# A minibinder against a Bacteroidota DUF1266 domain-containing protein

Target sequence: MLKELKSNSESYIVTCKQLWEAKIEPFEYLDYKPELQKKLEGIALNHKNQNRLSDFYQYLQEGQYWINLWTAYFLLEVFELKESDKLLGLNNEAGIIDFCFETVERNQPYLKKIIAKSNCEKWIKKKNDIQH

Starting binder, 72 residues: MSEEAKKKLKELARLLSELRPNNPEFEEYLEEAEALLEEIIAAGILTPEEAEAYRRRLFLIRIFYEEMRKDQ

In silico complex, binder last:
Amino acid sequence: MLKELKSNSESYIVTCKQLWEAKIEPFEYLDYKPELQKKLEGIALNHKNQNRLSDFYQYLQEGQYWINLWTAYFLLEVFELKESDKLLGLNNEAGIIDFCFETVERNQPYLKKIIAKSNCEKWIKKKNDIQH
Amino acid sequence: MSEEAKKKLKELARLLSELRPNNPEFEEYLEEAEALLEEIIAAGILTPEEAEAYRRRLFLIRIFYEEMRKDQ
Repeated sequence: MLKELKSNSESYIVTCKQLWEAKIEPFEYLDYKPELQKKLEGIALNHKNQNRLSDFYQYLQEGQYWINLWTAYFLLEVFELKESDKLLGLNNEAGIIDFCFETVERNQPYLKKIIAKSNCEKWIKKKNDIQH
Repeated sequence: MSEEAKKKLKELARLLSELRPNNPEFEEYLEEAEALLEEIIAAGILTPEEAEAYRRRLFLIRIFYEEMRKDQ
């Protein structure tokens, strides 16, 4: 049980570090995705397919290497979240969807690349129209 | 939920907010948070799901701390 959590979390963190070192930001590439970004998405998909939502949203607690921003993005893009889903063990009262939007909105101004900022802003507007 | 249990949950939240990778007292705060969580669990105020979520969070905090130290 904890062995799998350790292995999955290390893979996710290391891949976020590699993206950071390559100077690839969340939202920079929405259509044509670099191989490292595809790898990170694959780790997120594995969490979804293994029913490990509660493990995956715990990564929202860490802001280094844009881990929290990547995680919020994948939670909203990859996981089939419901308004009733809560952040148990992180913030028991908070809805996952609202928390992820807040995370993205809070961090959007701190993206360094103009294209990442612009893509993020457009993505927020599009996602808000679909979710609400 | 008792006022003592609510107070323990607030203290846990405070300890978790202090668990940053560069905290020189990280190990002490983590040990304190782990002990406090076990007290909270023993008090029976968390569902089994909530208890497991907090245990996994503390485990991930340690994993993240260890990975961040490798950046040297």

The binder's third helix lay across a helical face of the target, running from Leu2 to Lys17 and from Asp55 to Ile67, and reached the target loop around Leu88 and Leu90. All structures were modeled, and every verdict on binding is a computed prediction, not a measurement. Each mutant was built on the best design so far and compared with it, and all changes were to the binder.

## Helix 3 and the target's Leu90 loop

The first mutant changed arginine 56 to lysine, arginine 57 to tyrosine and glutamate 67 to glutamine. On the target, Arg56 had formed a salt bridge with Asp55, Arg57 had hydrogen-bonded to the Gly89 and Leu90 backbone, and Glu67 had touched Glu10 and Ile13. Once these changes were introduced, the binder was predicted to be much weaker. No reliable pose emerged, so the cause remained unclear.

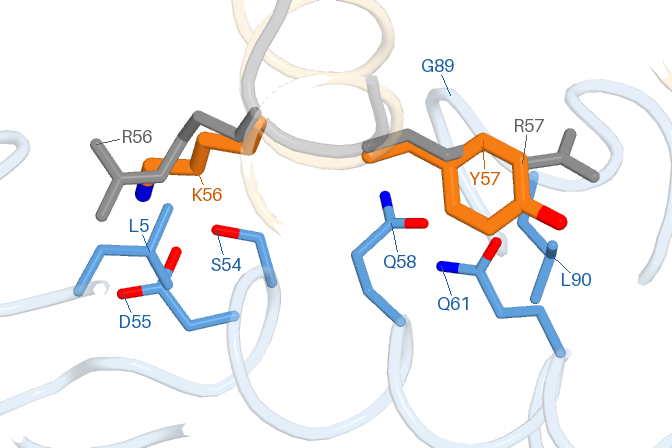
Arginine 57 to tyrosine and arginine 56 to lysine, overlaid on the earlier pose near target Asp55 and Leu90, with old side chains gray, new ones orange and target residues blue. Throughout, dashed lines are the polar contacts of just the one model drawn; the text follows the consensus of the predictions, so the two can differ.

Alanine 53 to serine came with tyrosine 54 to phenylalanine. Ala53 had rested on target Leu88, and Tyr54 on target Gly89 and Asn92. The pair was likely a setback. Its placement was uncertain, leaving open whether the added hydroxyl or the removed one mattered.

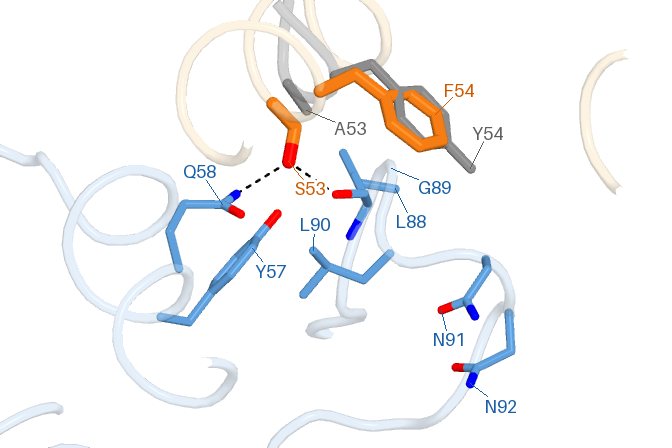
Alanine 53 to serine and tyrosine 54 to phenylalanine beside target Leu88, Gly89 and Asn92.

Arginine 57 to isoleucine was paired with phenylalanine 59 to leucine. Arg57 had held the target loop's backbone, while Phe59 had covered target Leu2, Leu5 and Lys6. These changes were expected to lower affinity. Isoleucine cannot make arginine's side-chain hydrogen bonds, but without a dependable pose that explanation was tentative.

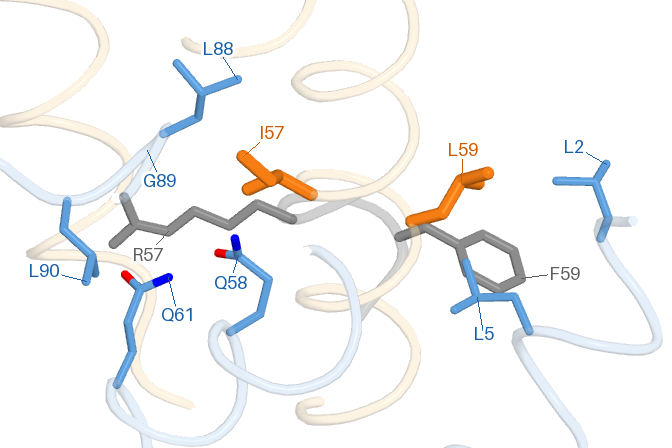
Arginine 57 to isoleucine and phenylalanine 59 to leucine near target Leu2, Leu5 and Leu90.

Tyrosine 54 to threonine accompanied phenylalanine 64 to lysine. Tyr54 had lain against the target loop, and Phe64 against target Ile13, Glu62 and Ile67. Against the best design so far, the prediction was far weaker binding. The complex could not be modeled convincingly; a charge beside two isoleucines may have been costly.

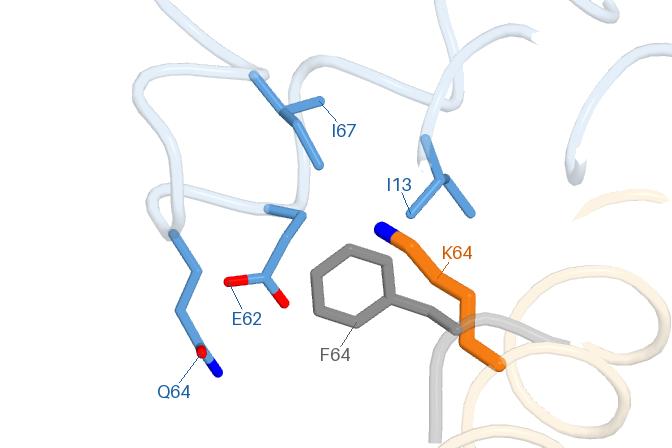
Phenylalanine 64 to lysine, overlaid on the earlier pose near target Ile13, Glu62 and Ile67.

Tyrosine 54 to glutamine and phenylalanine 64 to valine replaced the same two rings, with the same prior contacts. This mutant was predicted to gain affinity, and both changes were kept. Gln54 hydrogen-bonded to the backbone of target Gly89, and Val64 met target Ile13, Glu62 and Gln64. Binder Leu9 and Leu12 now reached target Leu90, suggesting that smaller side chains let helix 1 settle closer.

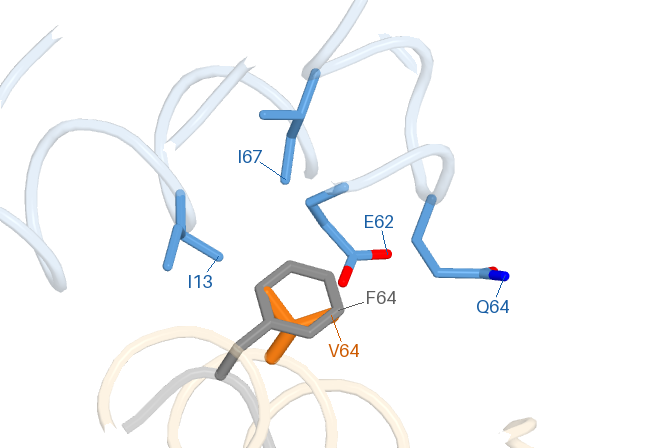
Phenylalanine 64 to valine beside target Ile13, Glu62 and Gln64.

## The target's helical face

Asparagine 22 to aspartate was combined with phenylalanine 59 to leucine. Asn22, in a loop, had no stable target contact, and Phe59 had touched target Leu5 and Lys6. The mutant's predicted affinity came out far behind. Leu59 kept both partners, but Gln54 lost its hydrogen bond and binder Leu9 left target Leu90. The contacts did not reveal which change was responsible.

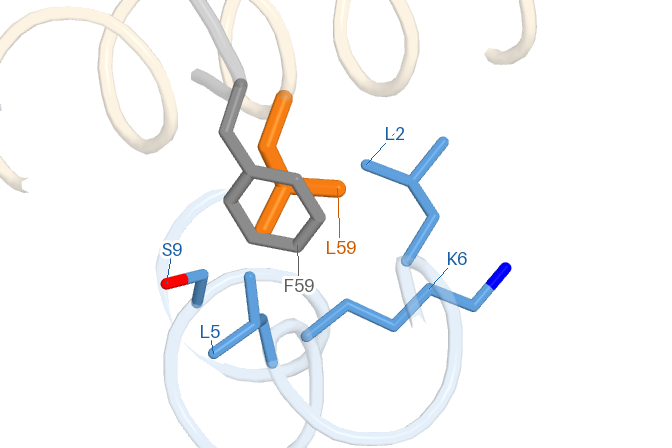
Phenylalanine 59 to leucine near target Leu5 and Lys6.

Glutamate 32 to glutamine came with arginine 56 to valine. Glu32 had been off the interface, while Arg56 had lain on target Leu5 and Gln58 and paired with Asp55. With both introduced, the binder was modeled as tighter, and the changes were carried forward. Val56 kept the packing without the salt bridge, so a compact nonpolar group apparently sufficed here. Gln32 stayed out of contact.

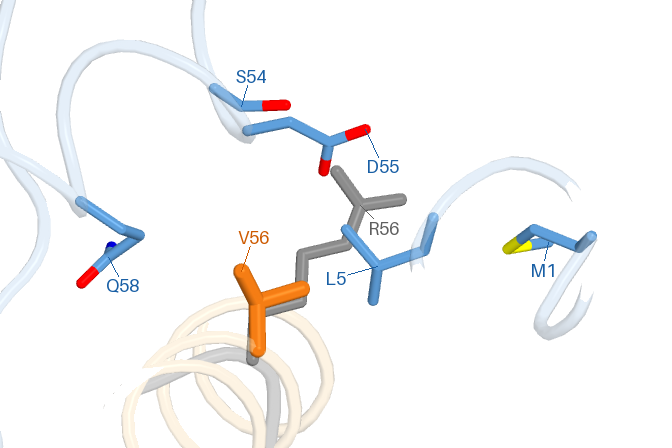
Arginine 56 to valine among target Leu5, Asp55 and Gln58.

The next mutant changed alanine 13 to proline, leucine 60 to phenylalanine and isoleucine 61 to alanine. Leu60 had sat on target Gln58 and Tyr59, while Ala13 and Ile61 had grazed target Leu90 and Glu62, respectively. The set was likely a major setback. Phe60 reached more of the target, including Ser9, Ile13 and Ile67, and Ala61 lost contact. Proline may have disrupted helix 1, or the ring may have crowded the site.

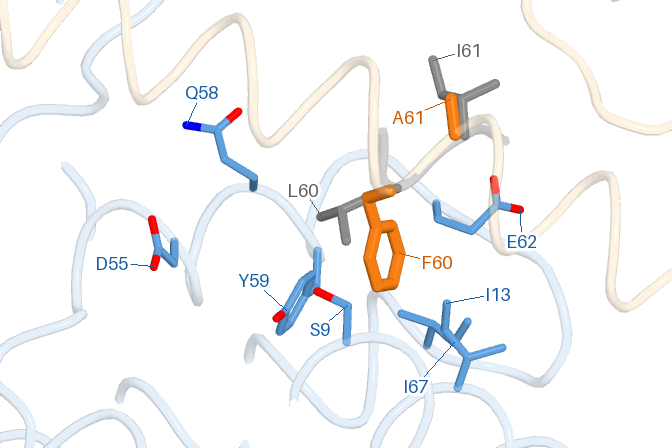
Leucine 60 to phenylalanine and isoleucine 61 to alanine near target Ile13, Tyr59 and Glu62.

Phenylalanine 59 to leucine was then joined by isoleucine 63 to threonine. Phe59 had covered target Leu2, Leu5 and Lys6, and Ile63 had covered target Glu10 and Ile13. The changes were expected to lower affinity sharply. No trustworthy pose resulted, though a smaller, polar threonine plausibly suited target Ile13 less well.

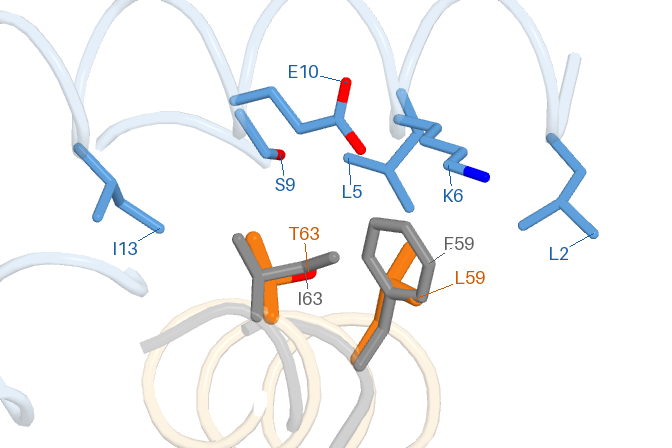
Phenylalanine 59 to leucine and isoleucine 63 to threonine, overlaid on the earlier pose near target Leu5, Lys6 and Ile13.

Alanine 43 to glutamine, leucine 60 to isoleucine and methionine 68 to valine came together. Ala43 had no lasting contact, Leu60 had touched target Gln58 and Tyr59, and Met68 target Gln64 and Tyr65. Compared with the best design so far, predicted binding was stronger, and all three were retained. Ile60 and Val68 kept those partners, and the Val68 backbone hydrogen-bonded to target Tyr65. Compact, branched side chains may have fitted more snugly, but no change was isolated.

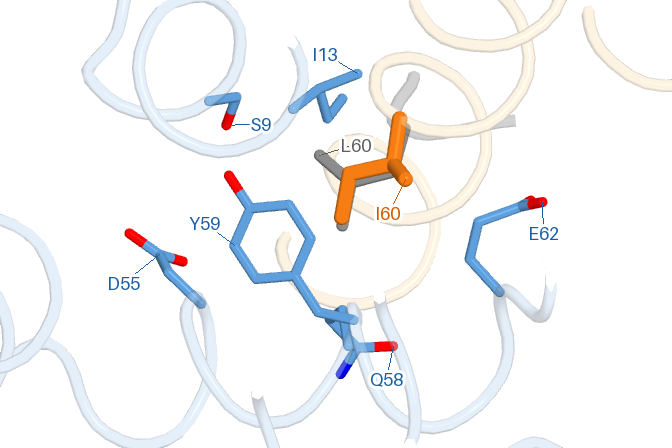
Leucine 60 to isoleucine beside target Gln58 and Tyr59.

## Along the target's first helix and around Asp55

Lysine 10 to aspartate accompanied glutamate 52 to histidine. Lys10 had made no steady contact, and Glu52 had sat near the like charge of target Asp55. The mutant was predicted to keep about the same affinity and was set aside. Asp10 hydrogen-bonded to target Asn91, and His52 to target Asp55. Such bonds may merely have replaced bonds to water.

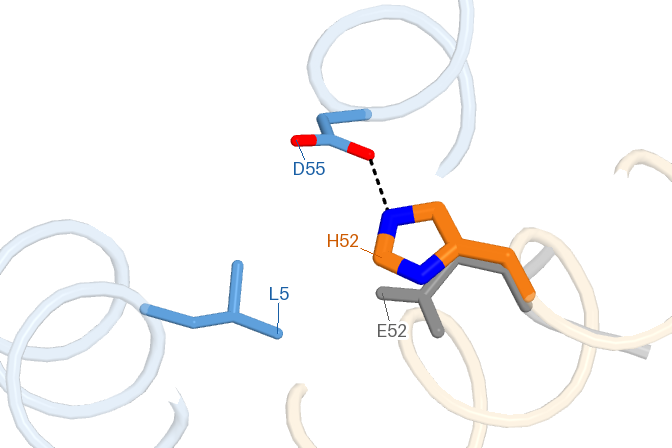
Glutamate 52 to histidine near target Leu5 and Asp55.

Glutamate 34 to threonine was paired with phenylalanine 59 to leucine. Glu34 had been clear of the target, and Phe59 now rested on target Ser9. Predicted affinity came out even, and neither change was adopted. Leu59 touched target Leu5 and Lys6, and binder Ile63 gained target Ser9. Leucine thus seemed tolerable here, so the earlier losses may have reflected its companion changes or background.

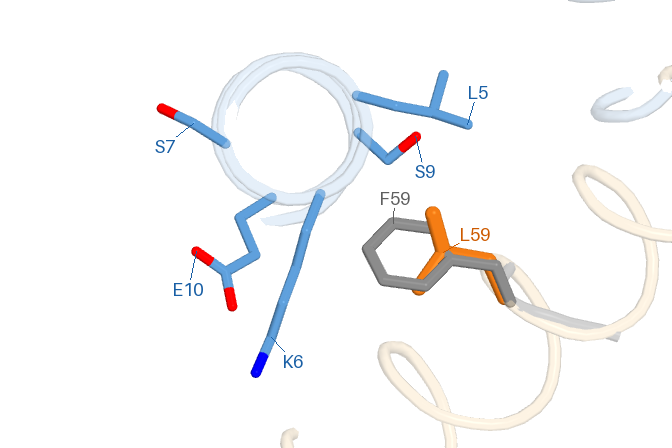
Phenylalanine 59 to leucine near target Leu5, Lys6 and Ser9.

Another mutant changed leucine 9 to phenylalanine, phenylalanine 59 to methionine and glutamate 67 to arginine. Leu9 had brushed target Leu90, Phe59 had touched target Ser9, and Glu67 had formed a salt bridge and a backbone hydrogen bond with target Lys17. Once these were introduced, the binder was modeled as weaker. Phe9 met target Leu90 and Met59 met target Leu5 and Lys6, but Arg67 lost both bonds. Placing a positive charge against lysine was a plausible cause.

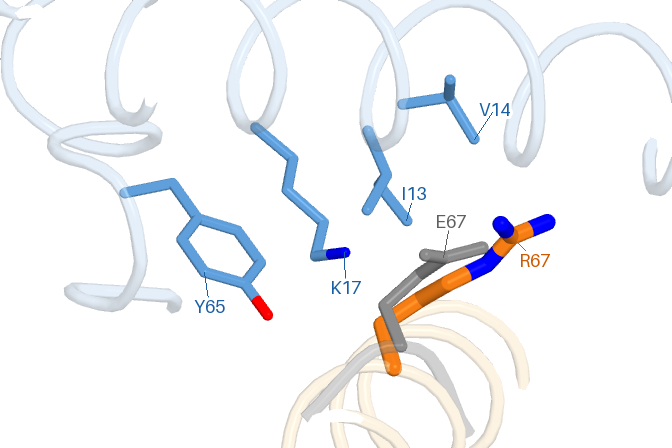
Glutamate 67 to arginine near target Lys17 and Tyr65.

Arginine 55 to glutamine and arginine 62 to glutamine replaced two residues without steady target contacts. The pair was likely an improvement and was carried forward. Gln55 settled on target Leu2, Gln62 skimmed target Lys6, and binder Glu49 gained a hydrogen bond to target Ser54. Shedding positive charge near target Lys6 may have eased the approach.

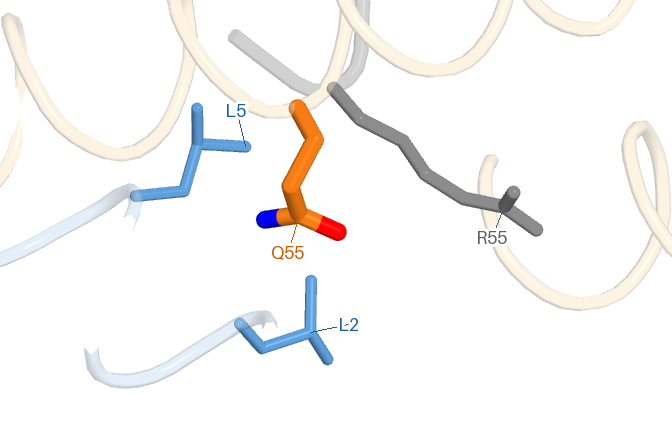
Arginine 55 to glutamine beside target Leu2 and Leu5.

Lysine 6 to arginine came with glutamate 52 to histidine. Binder Lys6 had been off the interface, and Glu52 had touched target Leu5 and Asp55. The changes were expected to leave affinity intact and were not kept. His52 again hydrogen-bonded to target Asp55, but Glu49 lost its bond to target Ser54, perhaps cancelling any benefit.

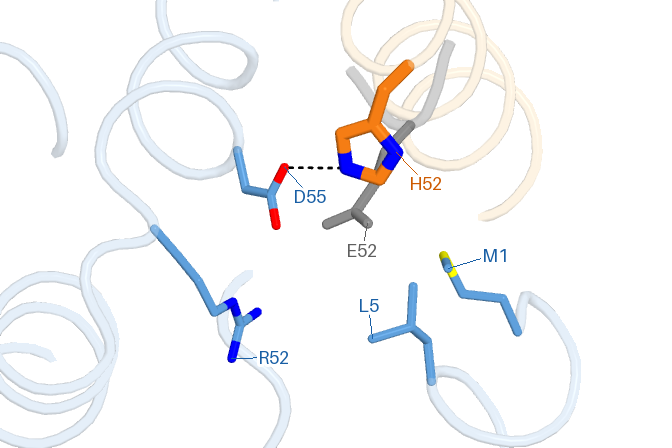
Glutamate 52 to histidine near target Leu5, Arg52 and Asp55.

Isoleucine 60 to tyrosine was combined with valine 64 to arginine. Both old residues had touched target Ile13 and Glu62, with Ile60 also on target Gln58 and Tyr59. Against the best design so far, predicted binding was far weaker. No credible pose was found; added bulk and charge probably suited this patch poorly.

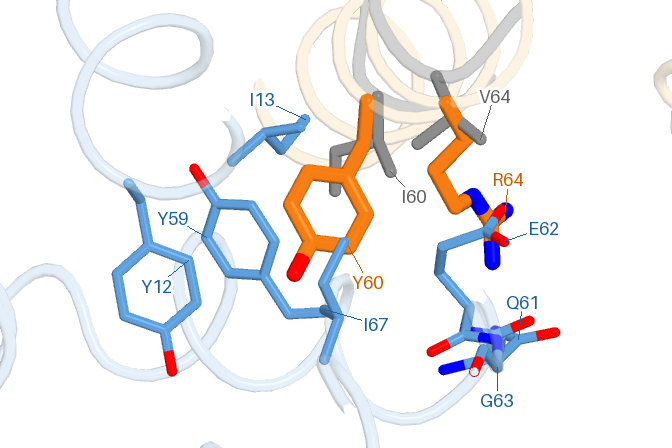
Isoleucine 60 to tyrosine and valine 64 to arginine, overlaid on the earlier pose near target Ile13, Tyr59 and Glu62.

## The whole interface

The best design overall carried Gln32, Gln43, Gln54, Gln55, Val56, Ile60, Gln62, Val64 and Val68. It had a confidently modeled interface and was predicted to bind far better than the start.

Final sequence: MSEEAKKKLKELARLLSELRPNNPEFEEYLEQAEALLEEIIAQGILTPEEAEAQQVRLFIIQIVYEEVRKDQ

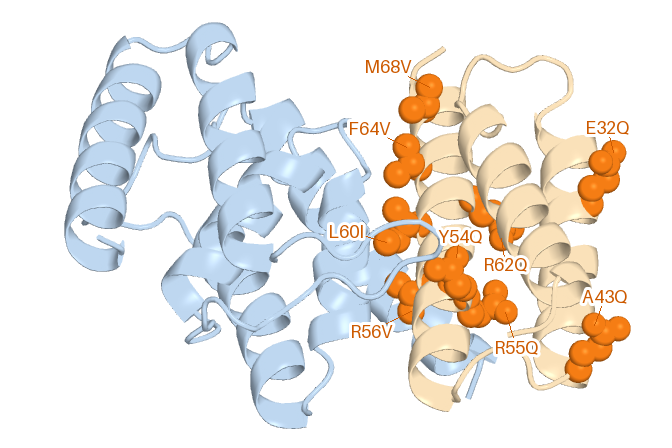
The final complex, with the target pale blue, the binder pale orange and side chains differing from the start as orange spheres.

The predictions favored compact nonpolar side chains along binder helix 3: Val56 against target Leu5, and Ile60, Ile63 and Val64 around target Ile13. Position 59 accepted phenylalanine or, in one background, leucine against target Leu5 and Lys6. Binder Leu9, Leu12, Ala13 and Gln54 covered target Leu90, Glu67 and Asp71 paired with target Lys17, and neutral glutamines suited positions 55 and 62.

Since changes came in groups, the cautions are inferences. The predictions argued against aromatic rings at binder position 60, positive charge at 64 or 67, threonine at 63, proline within helix 1 and replacing Arg57. Adding a hydrogen bond from position 52 brought no predicted gain.